# Exploring a minibinder for a DUF2384 domain-containing protein

The target is a DUF2384 domain-containing protein from an Acidobacteriota bacterium.

Target sequence: MAIVSEKEKSTAQRKYTIKTLLGVETTNNLKLAKAVEAGFSFDALERLGKSTGLSLERLRVAMRITPRTLTRRRKQRKLSPEESDRLVSVSRLLAQTFELFEGNKESGMRWVTSPNRALNGQSPLEVAATETGAREVENLIGRLEHGVFT

Starting minibinder: SEEEKERRFEEVQELFRRIYQEIVRRVEELRRRLAEAGGEEAERIRRELEELDRLYEALYKGWRRYIRWYLLQ

This is the structural model for those sequences.
């Protein structure tokens, strides 16, 4: 009925997705996996920085990329498959954060960069580069959002 | 203290959960009655379901606002 319909409508109208943050054409997981294997354009990393307000230095740290490697990738205009996978992981976290904070980038950025007791004193951004860390943050958000409505 | 903040969070969560459960119980009852209702009674039931839907939306928005506040403490 109407209650279920509103939840579905809200999901269909998500404003922050990997697609919107990276400027890529699809959020279909299989097509995304192929794009990761090919390696994203460096433009995707620059667009993420613009979309979120994070500097390339902060994103480099979050993605576990050395300054020397970043300089090289900027000239090459291409990320490696491994770096592209980390970019997706970080982007998914940032999309989830901005959706949680309903587009309030200041509050979302403050939370995502702040130490968190549930993450052993690490920030959500610090743990997002690994699949395990990103999943733990996703689980944390899910527990909070759905702890009442289950 | 951190333990006090967590205890307060759980208390607020439980309050919201109880309100949600009451909304769900009333919606289920009204849907059962609607299946057997006609005419004006059916229309009154539909209007009450719409009111409950608005109450659910307010509860959901309130809960998300509380989470955002809690996360920034």
């Amino acid at each position: 009925m109407a209650i279920v319909s509103e939840k579905e409508k809200s999901t269909a109208q998500r404003k922050y997705t990997i697609k919107t943050l990276l400027g890529v054409e699809t959020t279909n997981n299989l097509k995304l996996a192929k794009a990761v294997e090919a390696g994203f354009s460096f433009d995707a990393l620059e667009r993420l920085g613009k979309s979120t307000g994070l500097s390339l230095e902060r994103l480099r740290v979050a993605m576990r990329i050395t300054p020397r490697t970043l300089t090289r990738r900027r000239k090459q205009r291409k990320l490696s498959p491994e770096e592209s996978d980390r970019l997706v992981s970080v982007s998914r976290l940032l999309a989830q954060t901005f959706e949680l904070f309903e587009g309030n980038k200041e509050s979302g950025m403050r939370w995502v960069t702040s130490p968190n007791r549930a993450l052993n004193g690490q920030s959500p951004l610090e743990v997002a580069a690994t699949e395990t860390g990103a999943r733990e943050v996703e689980n944390l958000i899910g527990r909070l959002e759905h702890g009442v409505f289950t | 203290s951190e333990e006090e903040k967590e205890r307060r969070f759980e208390e607020v969560q439980e309050l919201f959960r109880r309100i949600y459960q009451e909304i769900v119980r009333r919606v289920e009852e009204l849907r059962r009655r609607l299946a057997e209702a006609g005419g004006e009674e059916a229309e009154r039931i539909r209007r009450e379901l719409e009111e409950l839907d608005r109450l659910y939306e307010a509860l959901y928005k309130g809960w998300r606002r509380y989470i955002r506040w809690y996360l920034l403490q």

All structures and outcomes here reflect a model's predictions, not laboratory measurements.

## 1. Position 68

Q: What does R68->Q do in the binder's second helix?

A: The mutant ranks higher than the start and becomes the working design. Arginine lay against target F101 and formed a salt bridge with E102. Glutamine gives up the bridge, keeps F101 and hydrogen-bonds to the target's L100 backbone. A shorter, neutral amide seems to fit this spot better.

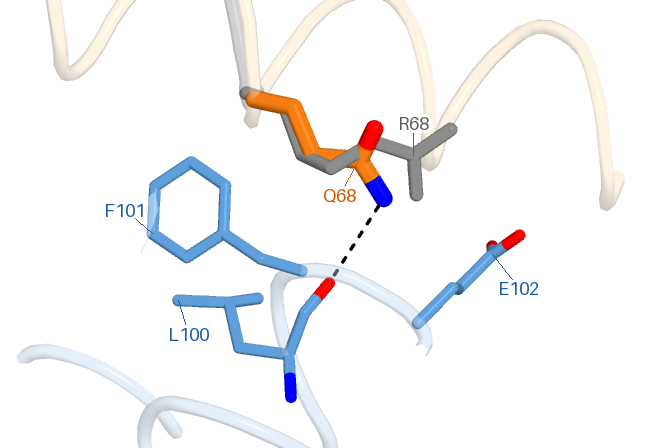
R68->Q beside target L100, F101 and E102, with the old side chain gray, the new one orange and the target's residues blue. These views use one predicted model apiece and draw its polar contacts as dashes; some don't hold up in repeat predictions, and the text doesn't count them.

## 2. Positions 17 and 56

Q: How does the binder fare with R17->F/Y56->L?

A: The modelled interaction gets weaker, so neither replacement is kept. F17 touches target V148 but loses arginine's hydrogen bond to the G147 backbone. L56 retains target I3 but lacks tyrosine's reach to E6 and F149. Binder Y20 also leaves target V148. Either replacement could be responsible.

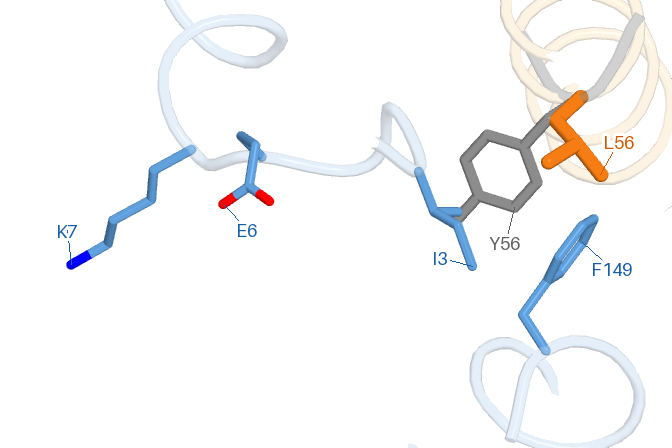
Y56->L with target I3, E6, K7 and F149.

## 3. Positions 53 and 60

Q: What comes of D53->N/Y60->F in the second helix?

A: The ranking hardly moves, and the working design stays. Residue 53 only grazes target A2 and I3 in either form. Phenylalanine rests on target F149 as tyrosine did, suggesting that the hydroxyl is dispensable.

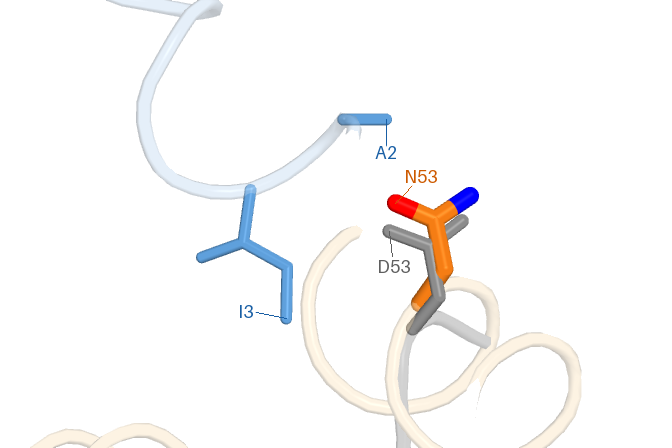
D53->N near target A2 and I3.

## 4. Positions 9 and 16

Q: And F9->Y/F16->L, both in the first helix?

A: This mutant is expected to be a weaker binder and is dropped. Y9 still meets target L144, and L16 still meets V148. Elsewhere, binder E57 gains a salt bridge with target K7, while binder R64 loses one with target E102. An added hydroxyl or a lost ring might disturb the fit, but the contacts single out neither.

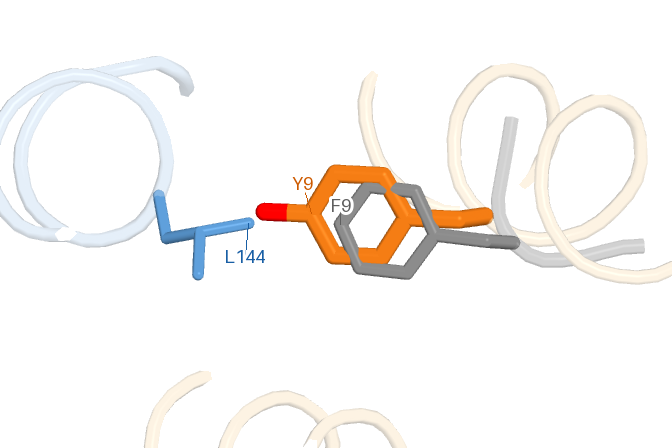
F9->Y next to target L144.

## 5. Position 23

Q: Does I23->V change anything in the first helix?

A: It ranks level with the working design and is not adopted. Both side chains only brush target I3, so the missing methyl group probably contributed little.

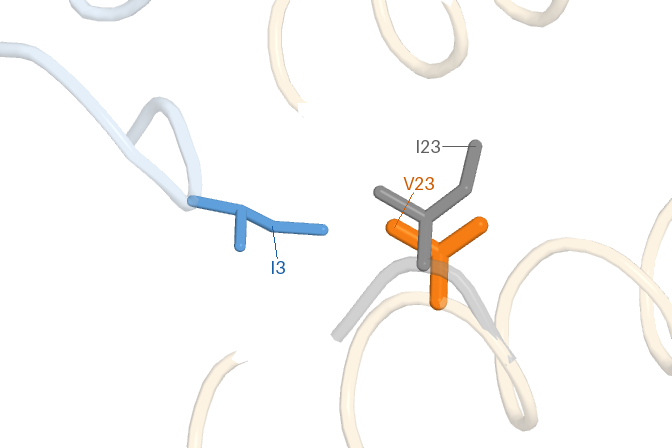
I23->V near target I3.

## 6. Position 17

Q: What happens with R17->Q alone?

A: Predicted binding is about the same, and arginine stays. Glutamine preserves the hydrogen bond to the target's G147 backbone and also leans on V148. A positive charge appears unnecessary here.

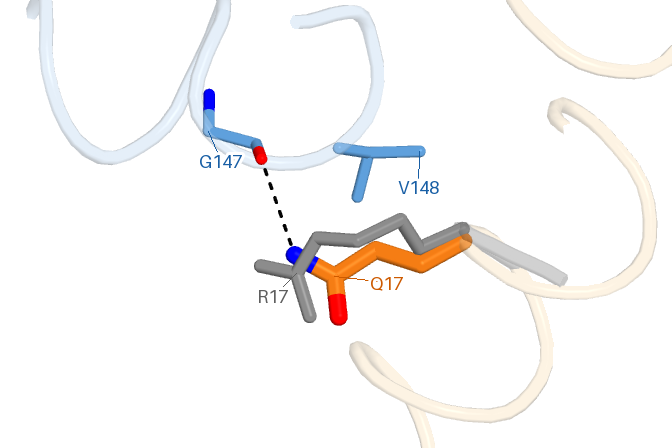
R17->Q with target G147 and V148.

## 7. Positions 57 and 60

Q: Where does E57->L/Y60->R leave the binder?

A: The modelled interaction gets stronger, and both replacements enter the working design. Binder E57 sat close to the target's E6, negative against negative; leucine removes that charge and only skims target A2. R60 keeps tyrosine's contact with target F149 and adds a salt bridge to target E6. Better charge matching is a plausible cause, though the credit cannot be divided.

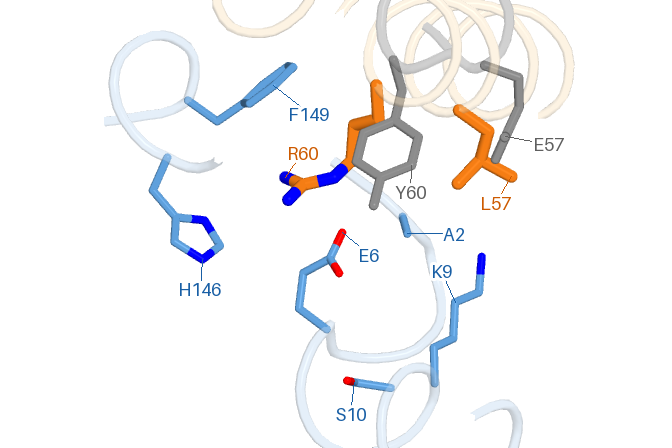
E57->L/Y60->R with target A2, E6, H146 and F149.

## 8. Positions 64 and 67

Q: What is the effect of R64->K/I67->L in the second helix?

A: The pair ranks higher and is carried forward. K64 repeats arginine's contacts: a hydrogen bond to the target's E99 backbone, packing with L100 and E102, and a salt bridge with E145. L67, like isoleucine, lies against target L144 and E145.

The differences appear elsewhere. Binder Y20 now hydrogen-bonds to the target's F149 backbone, and binder R60 to target H146. Binder Q13 takes over target V148 from F16 and Y20, while R17 loses its bond to target G147. A subtle resettling of the interface may explain the gain.

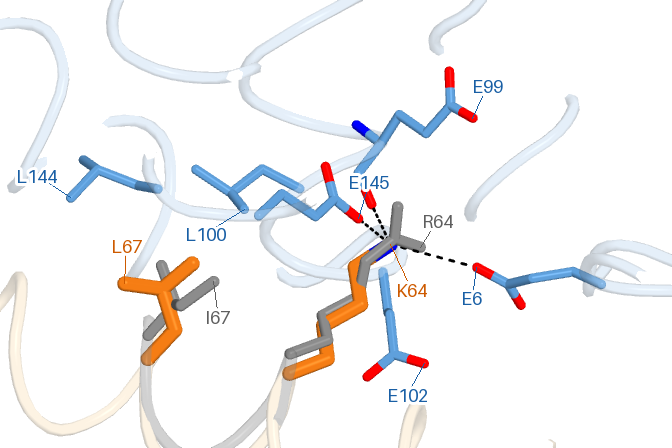
R64->K/I67->L among target E99, L100, E102, L144 and E145.

## 9. Position 72

Q: What about L72->V, near the binder's C-terminus?

A: The mutant is expected to be a stronger binder and becomes the working design. Valine keeps leucine's contacts with target F101, S107 and R110 but no longer reaches W111. Its backbone now hydrogen-bonds to target R110, perhaps because a smaller side chain lets the helix end settle closer.

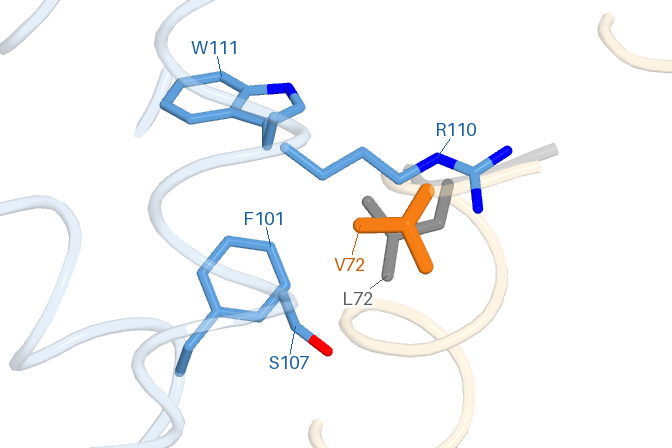
L72->V with target F101, S107, R110 and W111.

## 10. Position 17

Q: How does R17->Q behave in this background?

A: The ranking is essentially unchanged, so the working design stands. Here arginine once more bonds to the target's G147 backbone and touches V148, whereas glutamine keeps only V148. That hydrogen bond seems to count for little.

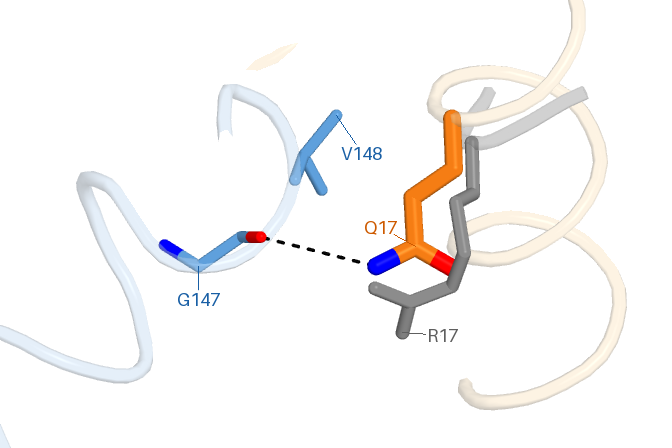
R17->Q beside target G147 and V148.

## 11. Position 68

Q: What follows from Q68->L in the second helix?

A: The modelled interaction gets much weaker, and glutamine is retained. In the working design, Q68 hydrogen-bonds to target E102 as well as the L100 backbone. Leucine nestles against target L100, F101 and W111 but can make neither bond, and binder V72 loses its packing with target R110. Hydrophobic contact is apparently a poor substitute for polar anchoring here.

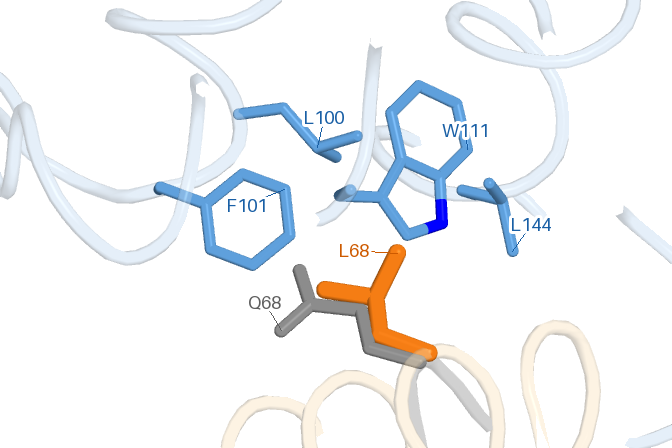
Q68->L with target L100, F101, W111 and L144, the old binder laid onto the new pose.

## 12. Position 6

Q: Does the binder's E6->Y make a difference?

A: No appreciable one is predicted, and it is left out. A salt bridge with target R117 gives way to tyrosine resting on that same arginine. The new contact may offset the old, or the position may matter little.

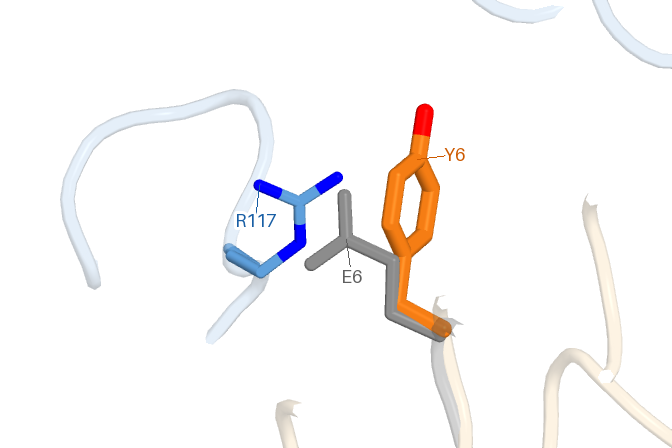
Binder E6->Y next to target R117.

## 13. Position 22

Q: What does the charge reversal E22->R do in the first helix?

A: It ranks about the same and is not kept. Neither side chain makes lasting contact with the target, which probably explains the indifference.

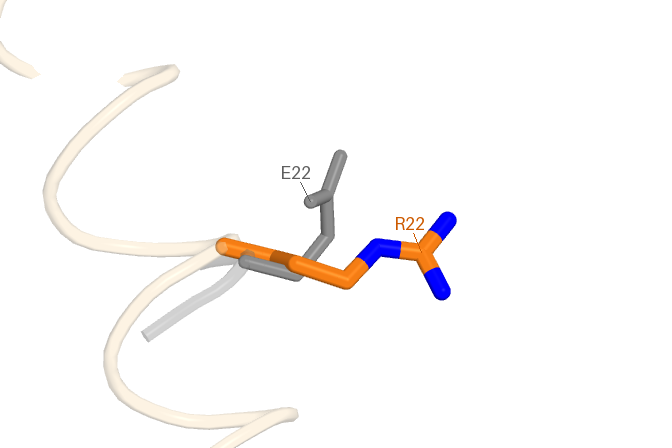
E22->R, with no target residue near enough to be drawn.

## 14. Position 67

Q: How does L67->V turn out?

A: The mutant ranks lower, so leucine stays. Valine holds on to target L144 but loses E145, which both leucine and isoleucine could reach. It is probably too short to fill this space.

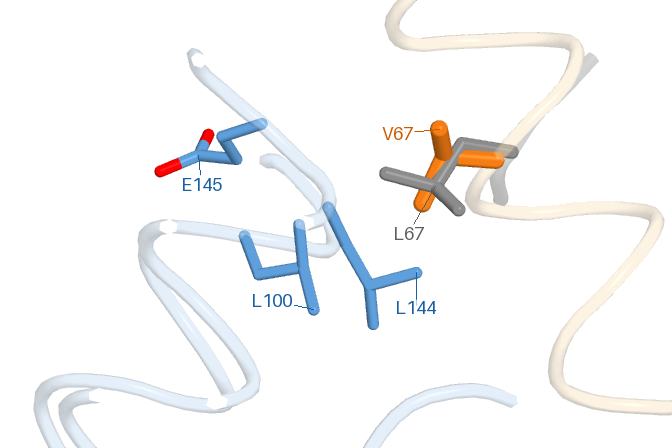
L67->V with target L100, L144 and E145.

## 15. Position 60

Q: What does R60->N bring to the second helix?

A: A weaker binder is expected, and the replacement is set aside. Asparagine still touches target F149 but loses arginine's hydrogen bond to H146. It likely lacks the reach, and it offers no positive charge near the target's E6.

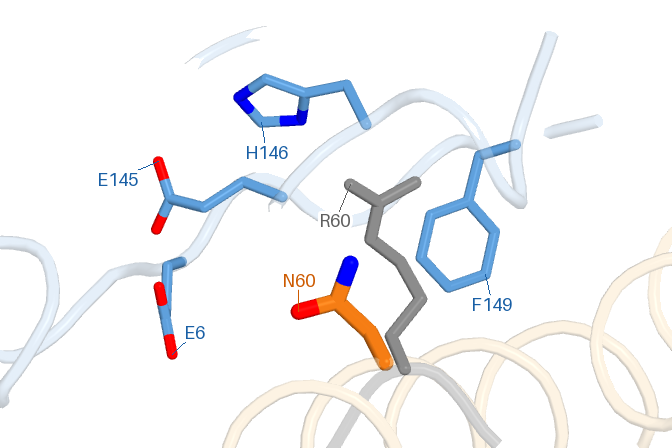
R60->N with target E6, E145, H146 and F149.

## 16. Position 64

Q: How does the binder respond to K64->E?

A: It ranks far lower, and lysine remains. The salt bridge with target E145 and the packing with L100 and E102 disappear, leaving the new glutamate close to the negative E102. Binder Y20 and R60 also lose their hydrogen bonds to target F149 and H146. Repulsion at this acidic patch plausibly unsettles the wider interface.

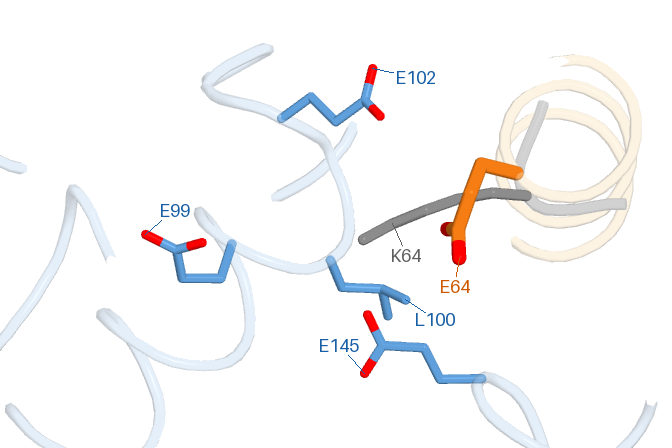
K64->E among target E99, L100, E102 and E145.

## 17. Positions 59 and 65

Q: What is the result of L59->F/R65->A in the second helix?

A: The modelled interaction gets weaker, and neither is adopted. F59 meets target F149 as leucine did, while A65 gives up arginine's faint contact with target E102. Binder R17 and Y20 pick up target T150, but the hydrogen bonds from Y20 to target F149 and from R60 to target H146 are lost. The bulkier ring may shift the target's tail, or the missing charge may matter.

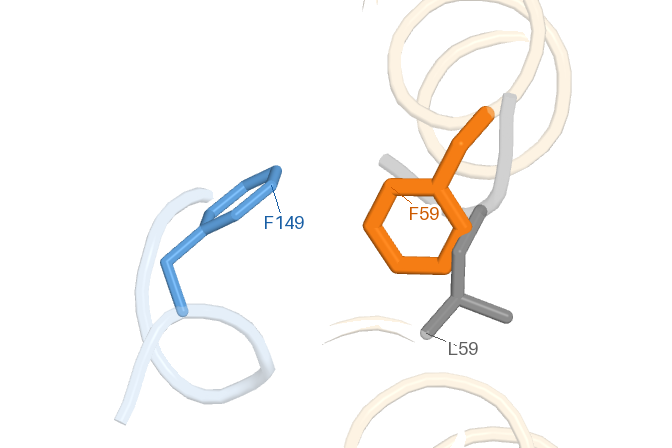
L59->F beside target F149.

## 18. Positions 20 and 64

Q: What happens with Y20->W/K64->N?

A: The mutant is expected to be a much weaker binder and is discarded. W20 lies against target I3 and F149 but loses tyrosine's hydrogen bond to the F149 backbone. N64 loses the salt bridge with target E145 and only grazes E102. This fits a preference for positive charge at 64, although tryptophan may share the blame.

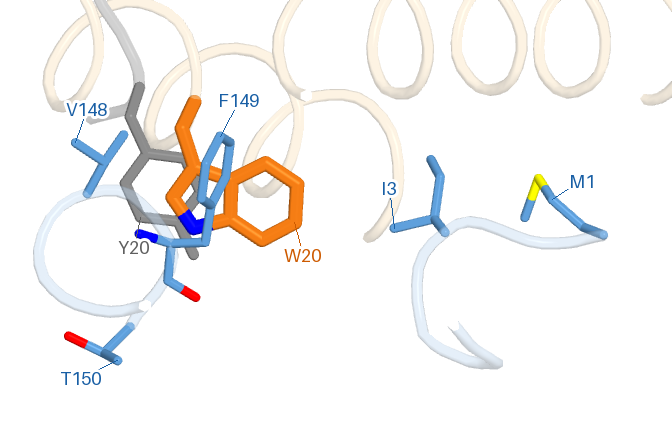
Y20->W with target M1, I3, V148, F149 and T150.

## The final design

The best design overall is mutant 9, carrying E57->L/Y60->R/R64->K/I67->L/Q68->L72 changes from the start as follows: E57->L/Y60->R/R64->K/I67->L/R68->Q/L72->V. It ranks far higher than the start, and its interface is predicted with confidence.

Final sequence: SEEEKERRFEEVQELFRRIYQEIVRRVEELRRRLAEAGGEEAERIRRELEELDRLYLALRKGWKRYLQWYLVQ

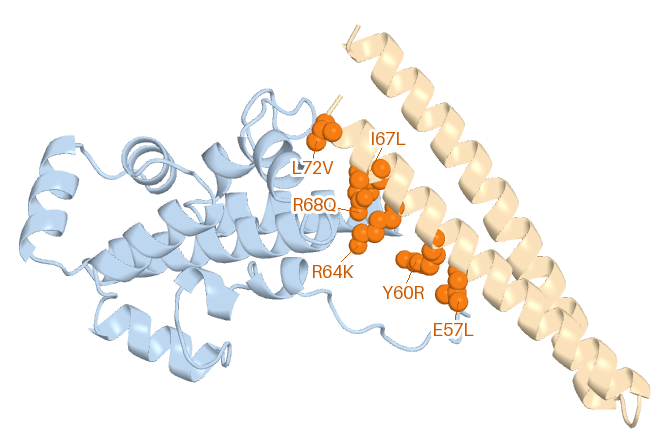
The final complex, with the target pale blue, the binder pale orange and side chains that differ from the start as orange spheres.

## What this target wants

The predictions favor a binder whose second helix carries most of the interface. Position 64 is best positively charged, facing target E102 and E145. Position 68 suits a compact polar side chain such as glutamine, bonding to the target's L100 backbone and E102. Arginine at 60 reaches target H146 and did well alongside an uncharged residue at 57.

Hydrophobic contacts surround these polar anchors. Binder Y20, Y56, L59 and W63 gather around target F149, with Y20 and W63 also bonding to the target's backbone. Position 67 favors leucine over valine against target L144 and E145. Binder L71 covers target F101 and W111, while the smaller valine suits 72. Binder positions 6, 17, 22 and 23 tolerate the single replacements tried.

The predictions argue most strongly against a negative charge at 64 or leucine at 68, and also against shortening 60 or 67. Larger rings at 20 and 59 deserve caution, though each was tested only alongside another replacement.